Reading a nanobody's interface with PqqD

The target was coenzyme PQQ synthesis protein D (PqqD) from Calidithermus, possibly a single domain of it: MMEHTLDLLRQRPTLIEHAVINEDESGAITVLNPVTGKVFVINDVGRRVLELSDGNRSLEQIIVAVCEEFAQADPDLVRRDVQDFVAGCLAAQLLQA

The starting binder was a nanobody of 122 residues: QVQLQESGGGLVQAGGSLRLSCAASGRSLSDYIMGWFRQAPGKEREFVAAVTWSGRTLYNADSVKGRFTISRDNAKNTVSLQMNSLKPEDTAVYYCAAVYLIDRFYGDFDYWGQGTQVTVSS

The two are predicted to dock like this:
Amino acid sequence: MMEHTLDLLRQRPTLIEHAVINEDESGAITVLNPVTGKVFVINDVGRRVLELSDGNRSLEQIIVAVCEEFAQADPDLVRRDVQDFVAGCLAAQLLQA
Amino acid sequence: QVQLQESGGGLVQAGGSLRLSCAASGRSLSDYIMGWFRQAPGKEREFVAAVTWSGRTLYNADSVKGRFTISRDNAKNTVSLQMNSLKPEDTAVYYCAAVYLIDRFYGDFDYWGQGTQVTVSS
Repeated sequence: MMEHTLDLLRQRPTLIEHAVINEDESGAITVLNPVTGKVFVINDVGRRVLELSDGNRSLEQIIVAVCEEFAQADPDLVRRDVQDFVAGCLAAQLLQA
Repeated sequence: QVQLQESGGGLVQAGGSLRLSCAASGRSLSDYIMGWFRQAPGKEREFVAAVTWSGRTLYNADSVKGRFTISRDNAKNTVSLQMNSLKPEDTAVYYCAAVYLIDRFYGDFDYWGQGTQVTVSS
């Protein structure tokens, strides 16, 4: 379990090219894998995670960047939630690593 | 916590209209983003539409754009799907579903109704 978590932090996730993203002016966003039908609803933090997921950054680097950009948020919660989100997106085939 | 129940399904001729309703109990829907999904026999479940907390359309599938409108009435604790210009390929079980996103930056549709059958005859 702990070894698996460290492996995740080193992965360099990339958003799939065929993801369908819809955004509302209120800041709510859907991210859909049209092949699998899996969908997440996300906010500005989630959008930023996906934008940074371009294959050039480890998940650890993404977490650091998000914590810096959203400094008003609790960094321990951000770290946990970003890890859970990226793991969920990998399982949903919205992210590849 | 939140419990969802769909109604308004039935048999309708192609070109006709139906209005589905989803009533919530246990919790107010005002904190939830609401969506509709459908599943035809032998097919994967399809995401059809979603509506924000304030009632703005967040998503419409290409297959239903211009024909289906999602709306919500937080005072009545309901969400609706107006379905116009129905086609036989719209035949499916329709599910309403909800996402709680207030204290997190992402969520899955974790809360589901039991579904209502819509059958569109040619």

Numbering runs sequentially along each chain, not by an antibody scheme. All structures and changes in binding described here were computed, not measured.

The site combined target strands, including N22 to D24, A28 to T30 and K38 to I42, with helical residues such as V45, D81, V82, D84 and F85. The binder's CDR2 lay near target D24, while CDR3 ran alongside target V41 and reached the helices. Each mutant was built from and compared with the best design so far, called the parent.

1. The combination S54E, Y100I and F105E merited a look because it was predicted to impair binding severely. Binder S54 and Y100 had no steady contacts, but F105 had nestled against target V45, G46, D81, V82 and F85. No reliable pose emerged. Putting a charge into that largely nonpolar patch was the likeliest cause, though it was not tested alone.

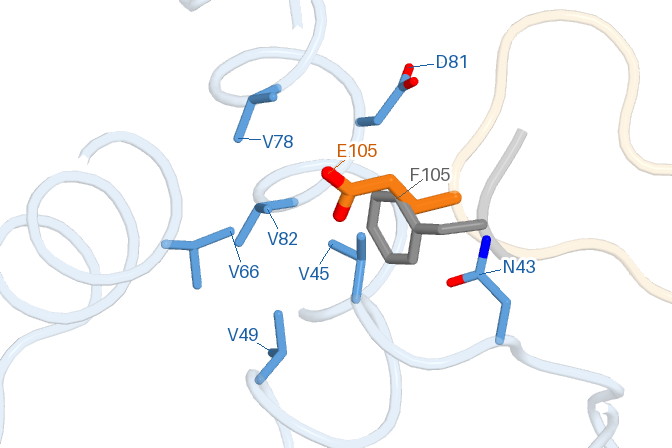
F105E overlaid on the parent's pose near target V45, D81 and V82, with the old side chain gray, the new one orange and target residues blue. In every panel, a dashed line is a polar contact in that particular model; the description keeps to bonds found in a majority of the models.

2. The binder was altered by L58V, L101M and G107F, and its predicted grip loosened greatly. Binder L58 had lain against target E23, D24, A28 and T30, L101 had touched target V41, and G107 had formed a backbone hydrogen bond with that valine. The mutant could not be placed confidently. A phenyl ring may have crowded this close backbone pairing.

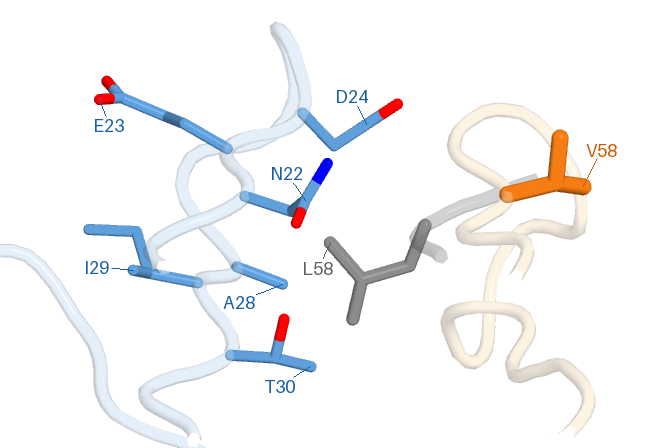
L58V overlaid on the parent's pose near target E23, D24, A28 and T30.

3. The swaps were R56G and D108E, and the predicted hold was tighter. Binder G56 gave up arginine's salt bridges to target D24 and E25, while E108 stayed against target F40 without aspartate's bridge to K38. Binder T52 gained a hydrogen bond to target D24, and Y106 lost contact with target I42. These contacts did not readily explain the gain, but suggested that the salt bridges were dispensable. This mutant became the parent.

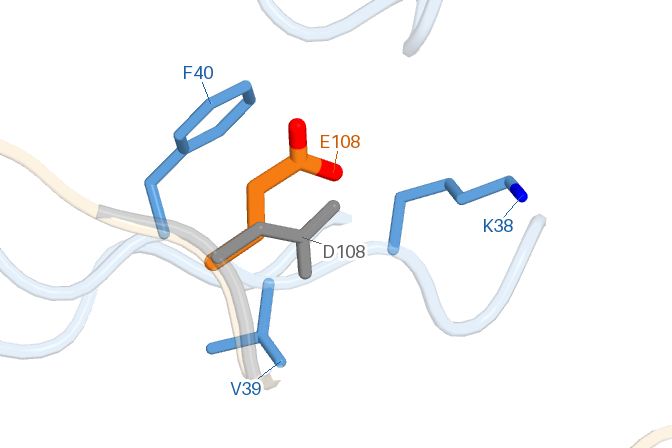
D108E beside target K38, V39 and F40.

4. The mutant with Y106V, G107V and F109M behaved in the model as a badly compromised binder. Binder Y106 had rested on target F40, D84 and F85, and F109 on target V39 and V41. No dependable pose remained. Losing both rings probably removed useful nonpolar surface, and a branched valine may have strained the backbone at 107.

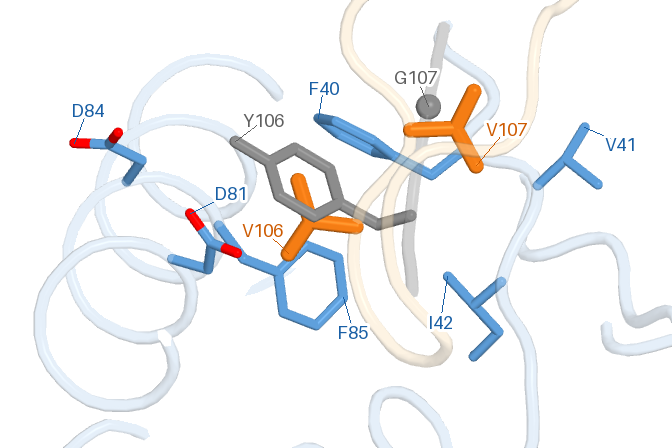
Y106V and G107V overlaid on the parent's pose near target F40, V41 and F85.

5. With W53Y and Y106L, the binder was predicted to be far poorer than the parent. Binder residue 53 moved from target A28 to V41. L106 kept target F40 and reached G88, but left D84 and F85. Contacts with target E23, V39 and G46 also dropped away elsewhere. Leucine seemed unable to span the surface that tyrosine had covered.

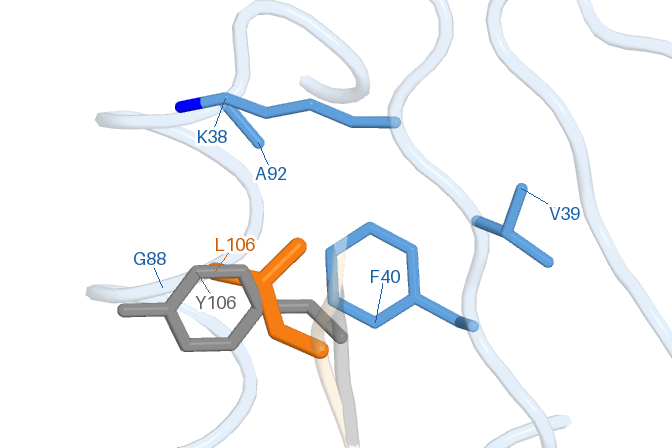
Y106L near target F40 and G88, with the parent overlaid on the mutant's pose.

6. Together, L58W, Y59F and Y106L were predicted to weaken binding sharply, and left the pose uncertain. Binder L58 had fitted against target E23, D24 and A28 to T30, and Y59 against target N22 and L32. Tryptophan may have been too bulky there, although the mutant also lacked the ring at 106.

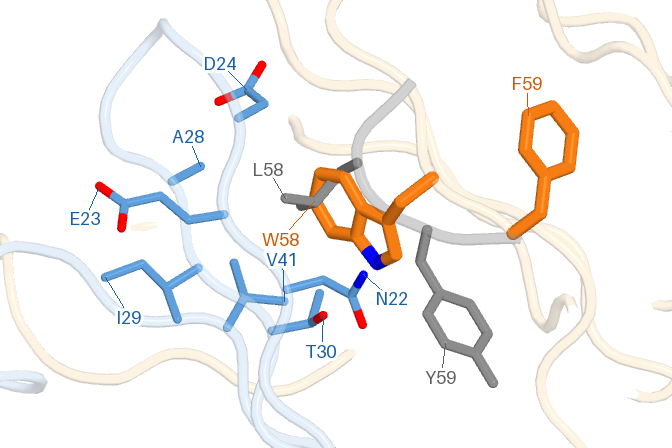
L58W and Y59F overlaid on the parent's pose near target N22, D24 and T30.

7. The binder received F105E and E108D, and its computed grip became much looser. Binder E105 lost all of phenylalanine's packing, and its backbone hydrogen bond shifted from target N43 to V41. D108 only grazed target K38, and CDR2 shed contacts with target E23, D24 and A28. Aspartate at 108 had been compatible with the starting pose, so suspicion fell on E105.

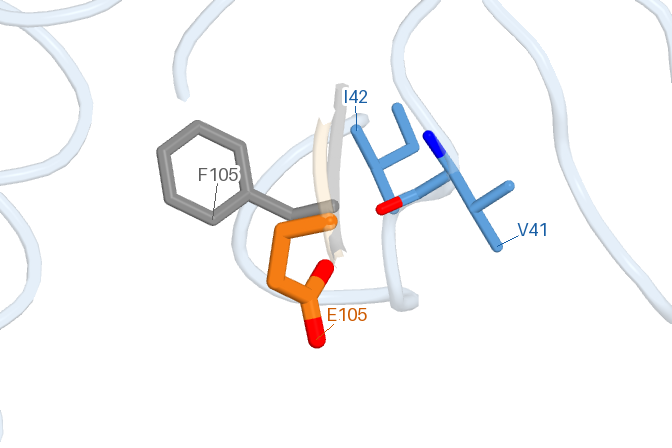
F105E near target V41 and I42, with the parent overlaid on the mutant's pose.

8. The change was I102P, F105I and Y106W, and the modelled hold tightened. Binder I105 kept the backbone bond to target N43 and the packing on V45, D81, V82 and F85, losing only G46. W106 covered target F40, D84 and F85 as tyrosine had. Binder L101 gained contact with target I42, and R104 a backbone hydrogen bond to target N43. Residue 102 still made no steady contact, but proline may have stiffened the loop. No swap could be credited alone, and all three were carried forward.

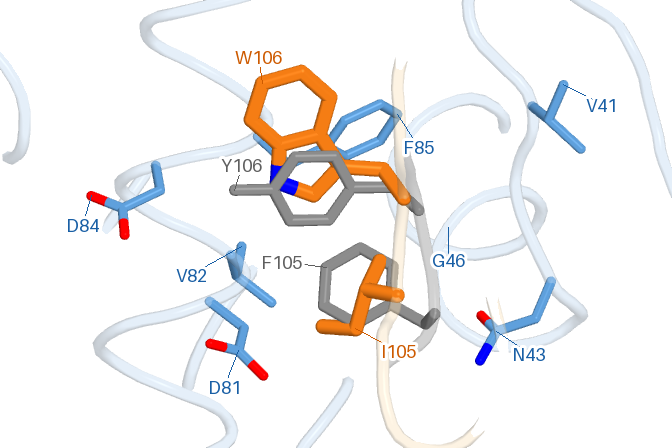
F105I and Y106W among target N43, D81, V82, D84 and F85.

9. The W53Q and V99F mutant was modelled as a much weaker binder. Binder Q53 lost tryptophan's contact with target A28. F99 still touched target V41, but binder L101 came away from target V41 and I42, suggesting that the larger ring had displaced its neighbour.

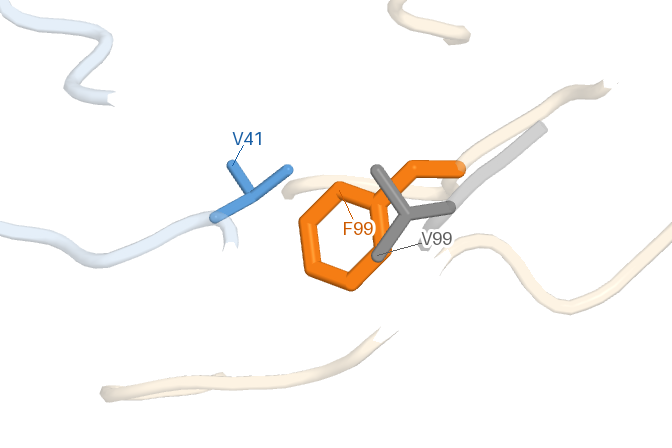
V99F beside target V41.

10. E108M and F109M gave what was likely a far poorer binder, by prediction. Binder M108 still lay on target F40, but M109 no longer held target V39 and V41. Binder F47 and L58 shifted toward target L32 and N22, respectively. A flexible methionine appeared to be a poor substitute for the flat ring at 109.

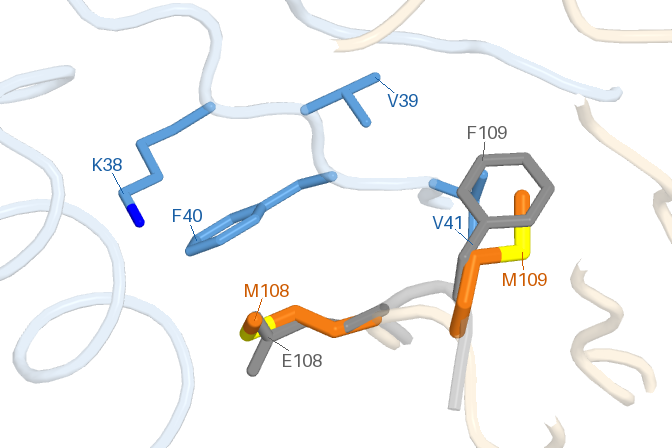
E108M and F109M near target K38, V39, F40 and V41.

11. I105G, E108F and F109L were of interest for a large predicted loss of binding. No trustworthy pose was found. Glycine removed the binder side chain that had sat among target V45, V82 and F85, while leucine replaced the ring over target V39 and V41. Either could have undermined the interface, as could the new ring beside target F40.

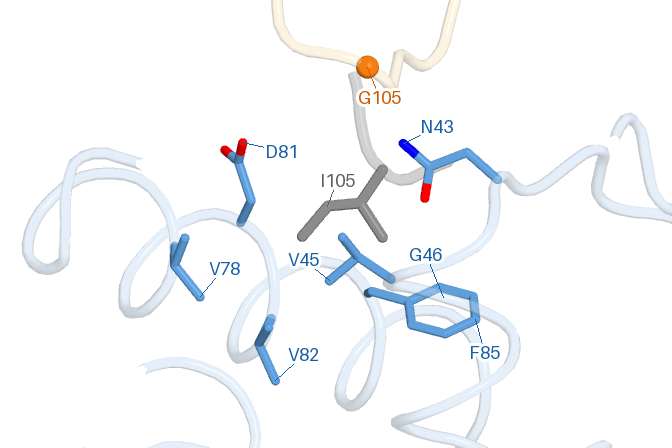
I105G overlaid on the parent's pose near target V45, V82 and F85.

12. The binder was changed by I33P, I105E and W106L, and its expected grip slackened drastically, with no settled pose. Binder I33 had touched target V41, and proline could have distorted the backbone there. The other swaps put a charge near target D81 and removed the ring beside target F40 and F85.

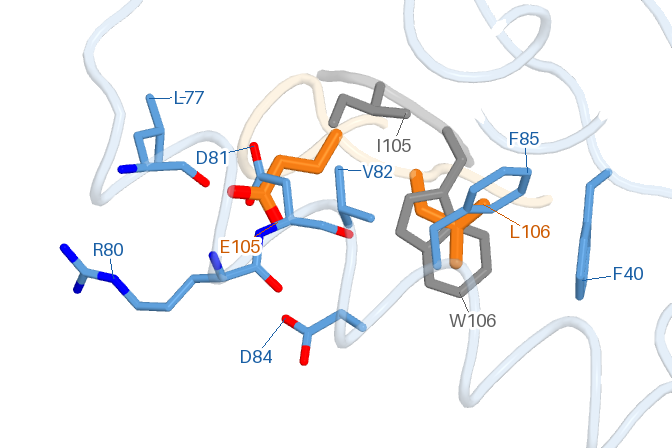
I105E and W106L overlaid on the parent's pose near target F40, D81 and F85.

13. The swaps were L58R, W106V and G107L, and the predicted hold was far looser. The model offered no convincing pose. Arginine at binder 58 might have suited the acidic target E23 and D24, but any benefit was hidden in a mutant that also shrank 106 and added bulk beside target V41.

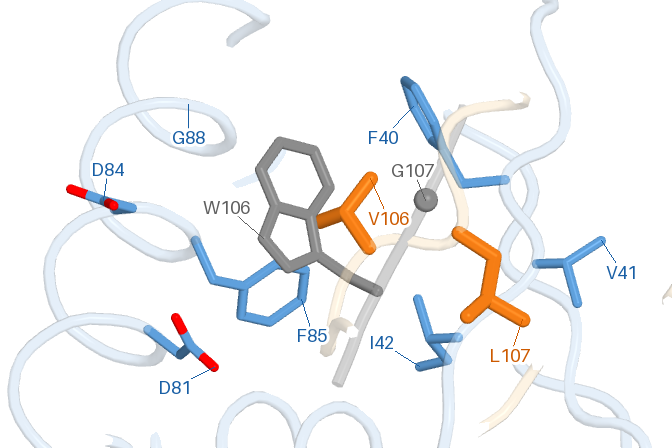
W106V and G107L near target F40, V41, D84 and F85.

14. The mutant carrying R104A, I105D and W106G was computed to be severely compromised, and adopted a different pose. Both backbone bonds to target N43 disappeared. Binder A104, D105 and G106 merely brushed the target's V39 to V41 stretch. With its nonpolar side chains gone, this part of the loop apparently had little to anchor it to the helices.

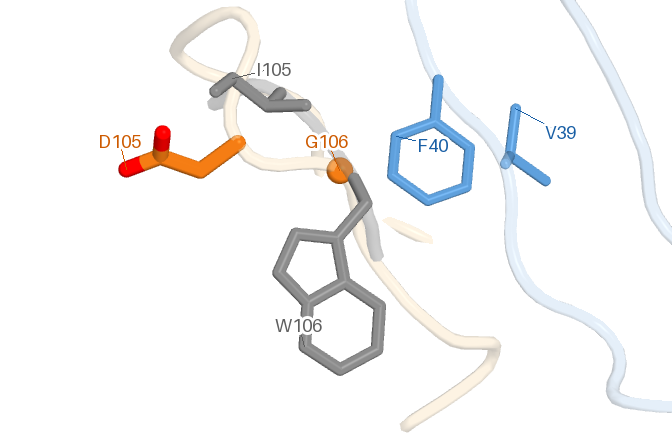
I105D and W106G near target V39 and F40, with the parent overlaid on the mutant's pose.

15. With T52G, S54G and G107S, the binder was predicted to be better than the parent. Binder G52 gave up threonine's hydrogen bond to target D24, and G54 only skimmed target S26. S107 preserved the backbone bond to target V41. Binder I33 gained contact with target A28, and L101 with target N43. Trimming CDR2 may have let the surfaces settle closer, though serine could also have contributed. This became the parent.

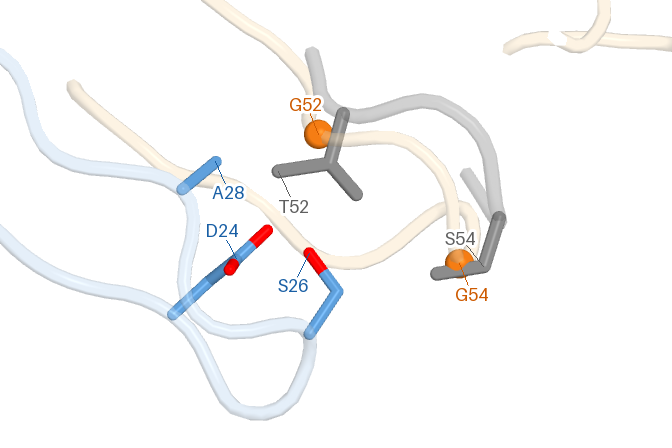
T52G and S54G near target D24, S26 and A28.

16. R104I with S107R deserved attention because it impaired predicted binding. Both binder positions kept their backbone bonds, to target N43 and V41 respectively. Binder W106 gained contact with target G88, while I105 lost its packing on target N43. These small shifts did not clearly account for the decline.

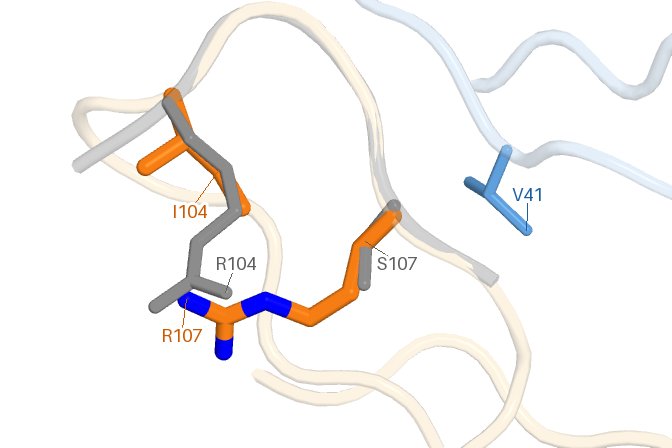
S107R and R104I near target V41.

17. The binder was altered by V99T, I105N and S107T, and its modelled grip loosened a great deal. Binder T99 still touched target V41, and T107 kept its backbone bond there. N105, however, lost the bond to target N43 and the packing on V45, V82 and F85. Even an uncharged polar side chain seemed ill suited to this patch.

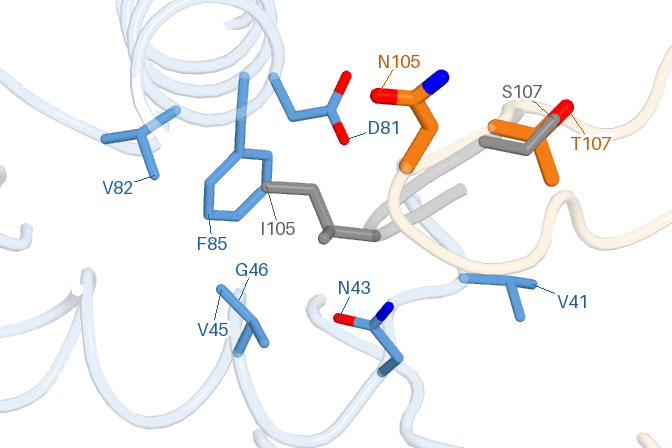
I105N and S107T near target V41, N43, V45, V82 and F85.

18. The change was L58P, V99M and R104E, and the computed hold was much weaker, without a credible pose. Proline may have disrupted the binder strand facing target A28 and T30. Methionine lengthened a side chain against target V41, and glutamate reversed the charge near target N43. Their effects could not be separated.

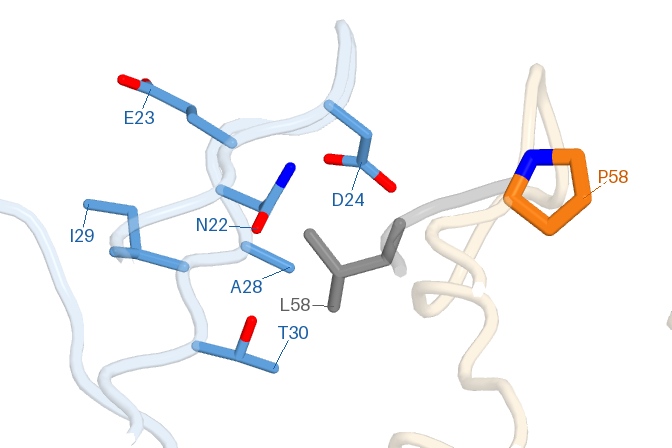
L58P overlaid on the parent's pose near target E23, D24, A28 and T30.

19. The I105E, W106Y and E108D mutant behaved as a far weaker binder in the prediction. Binder Y106 kept the ring's contacts, adding target I42 and a hydrogen bond to the backbone of target D84, and D108 stayed on target F40. E105 retained its bond to target N43, but lost target V82 and F85 and sat close to the like-charged D81. Since Y106 and D108 had both served in the starting design, poorer packing and repulsion at 105 offered the likeliest explanation.

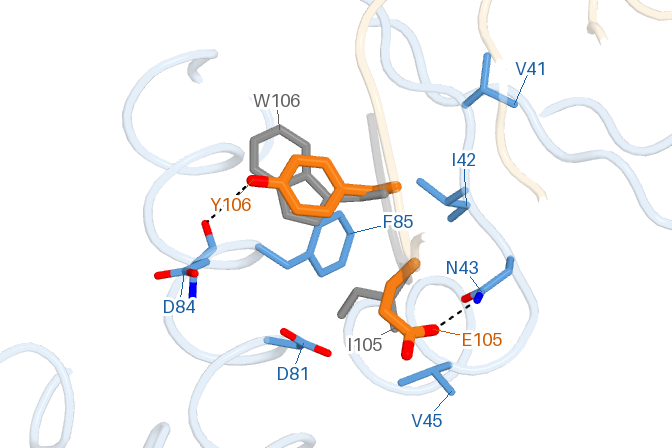
I105E and W106Y among target N43, V45, D81, D84 and F85.

The best design was mutant 15, predicted to bind far better than the start and with a confidently modelled interface. It carried T52G, S54G, R56G, I102P, F105I, Y106W, G107S and D108E.

Its sequence was: QVQLQESGGGLVQAGGSLRLSCAASGRSLSDYIMGWFRQAPGKEREFVAAVGWGGGTLYNADSVKGRFTISRDNAKNTVSLQMNSLKPEDTAVYYCAAVYLPDRIWSEFDYWGQGTQVTVSS

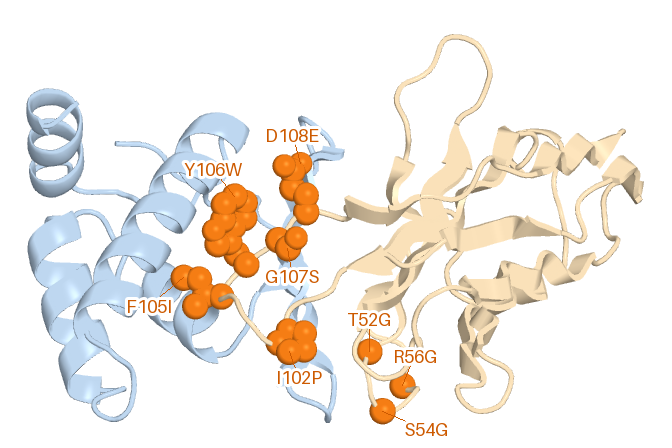
The final complex, with the target pale blue, the binder pale orange and side chains that differ from the start as orange spheres.

The predictions favored a CDR3 held by backbone hydrogen bonds to target V41 and N43, with a nonpolar isoleucine or phenylalanine at binder 105 against target V45, V82 and F85. They favored tryptophan or tyrosine at 106 over target F40 and F85, glycine or serine at 107, and phenylalanine at 109 over target V39 and V41. Binder I33, V99 and L101 completed the nonpolar cover of target V41. In CDR2, the best design kept W53 and L58 against target A28 and had glycines at 52, 54 and 56, with no salt bridges needed.

The predictions disfavored acidic, polar or absent side chains at binder 105, loss of the rings at 106 or 109, and bulk or branching at 107. Because every mutant combined swaps, these preferences remained inferences, best supported at 105 and 106.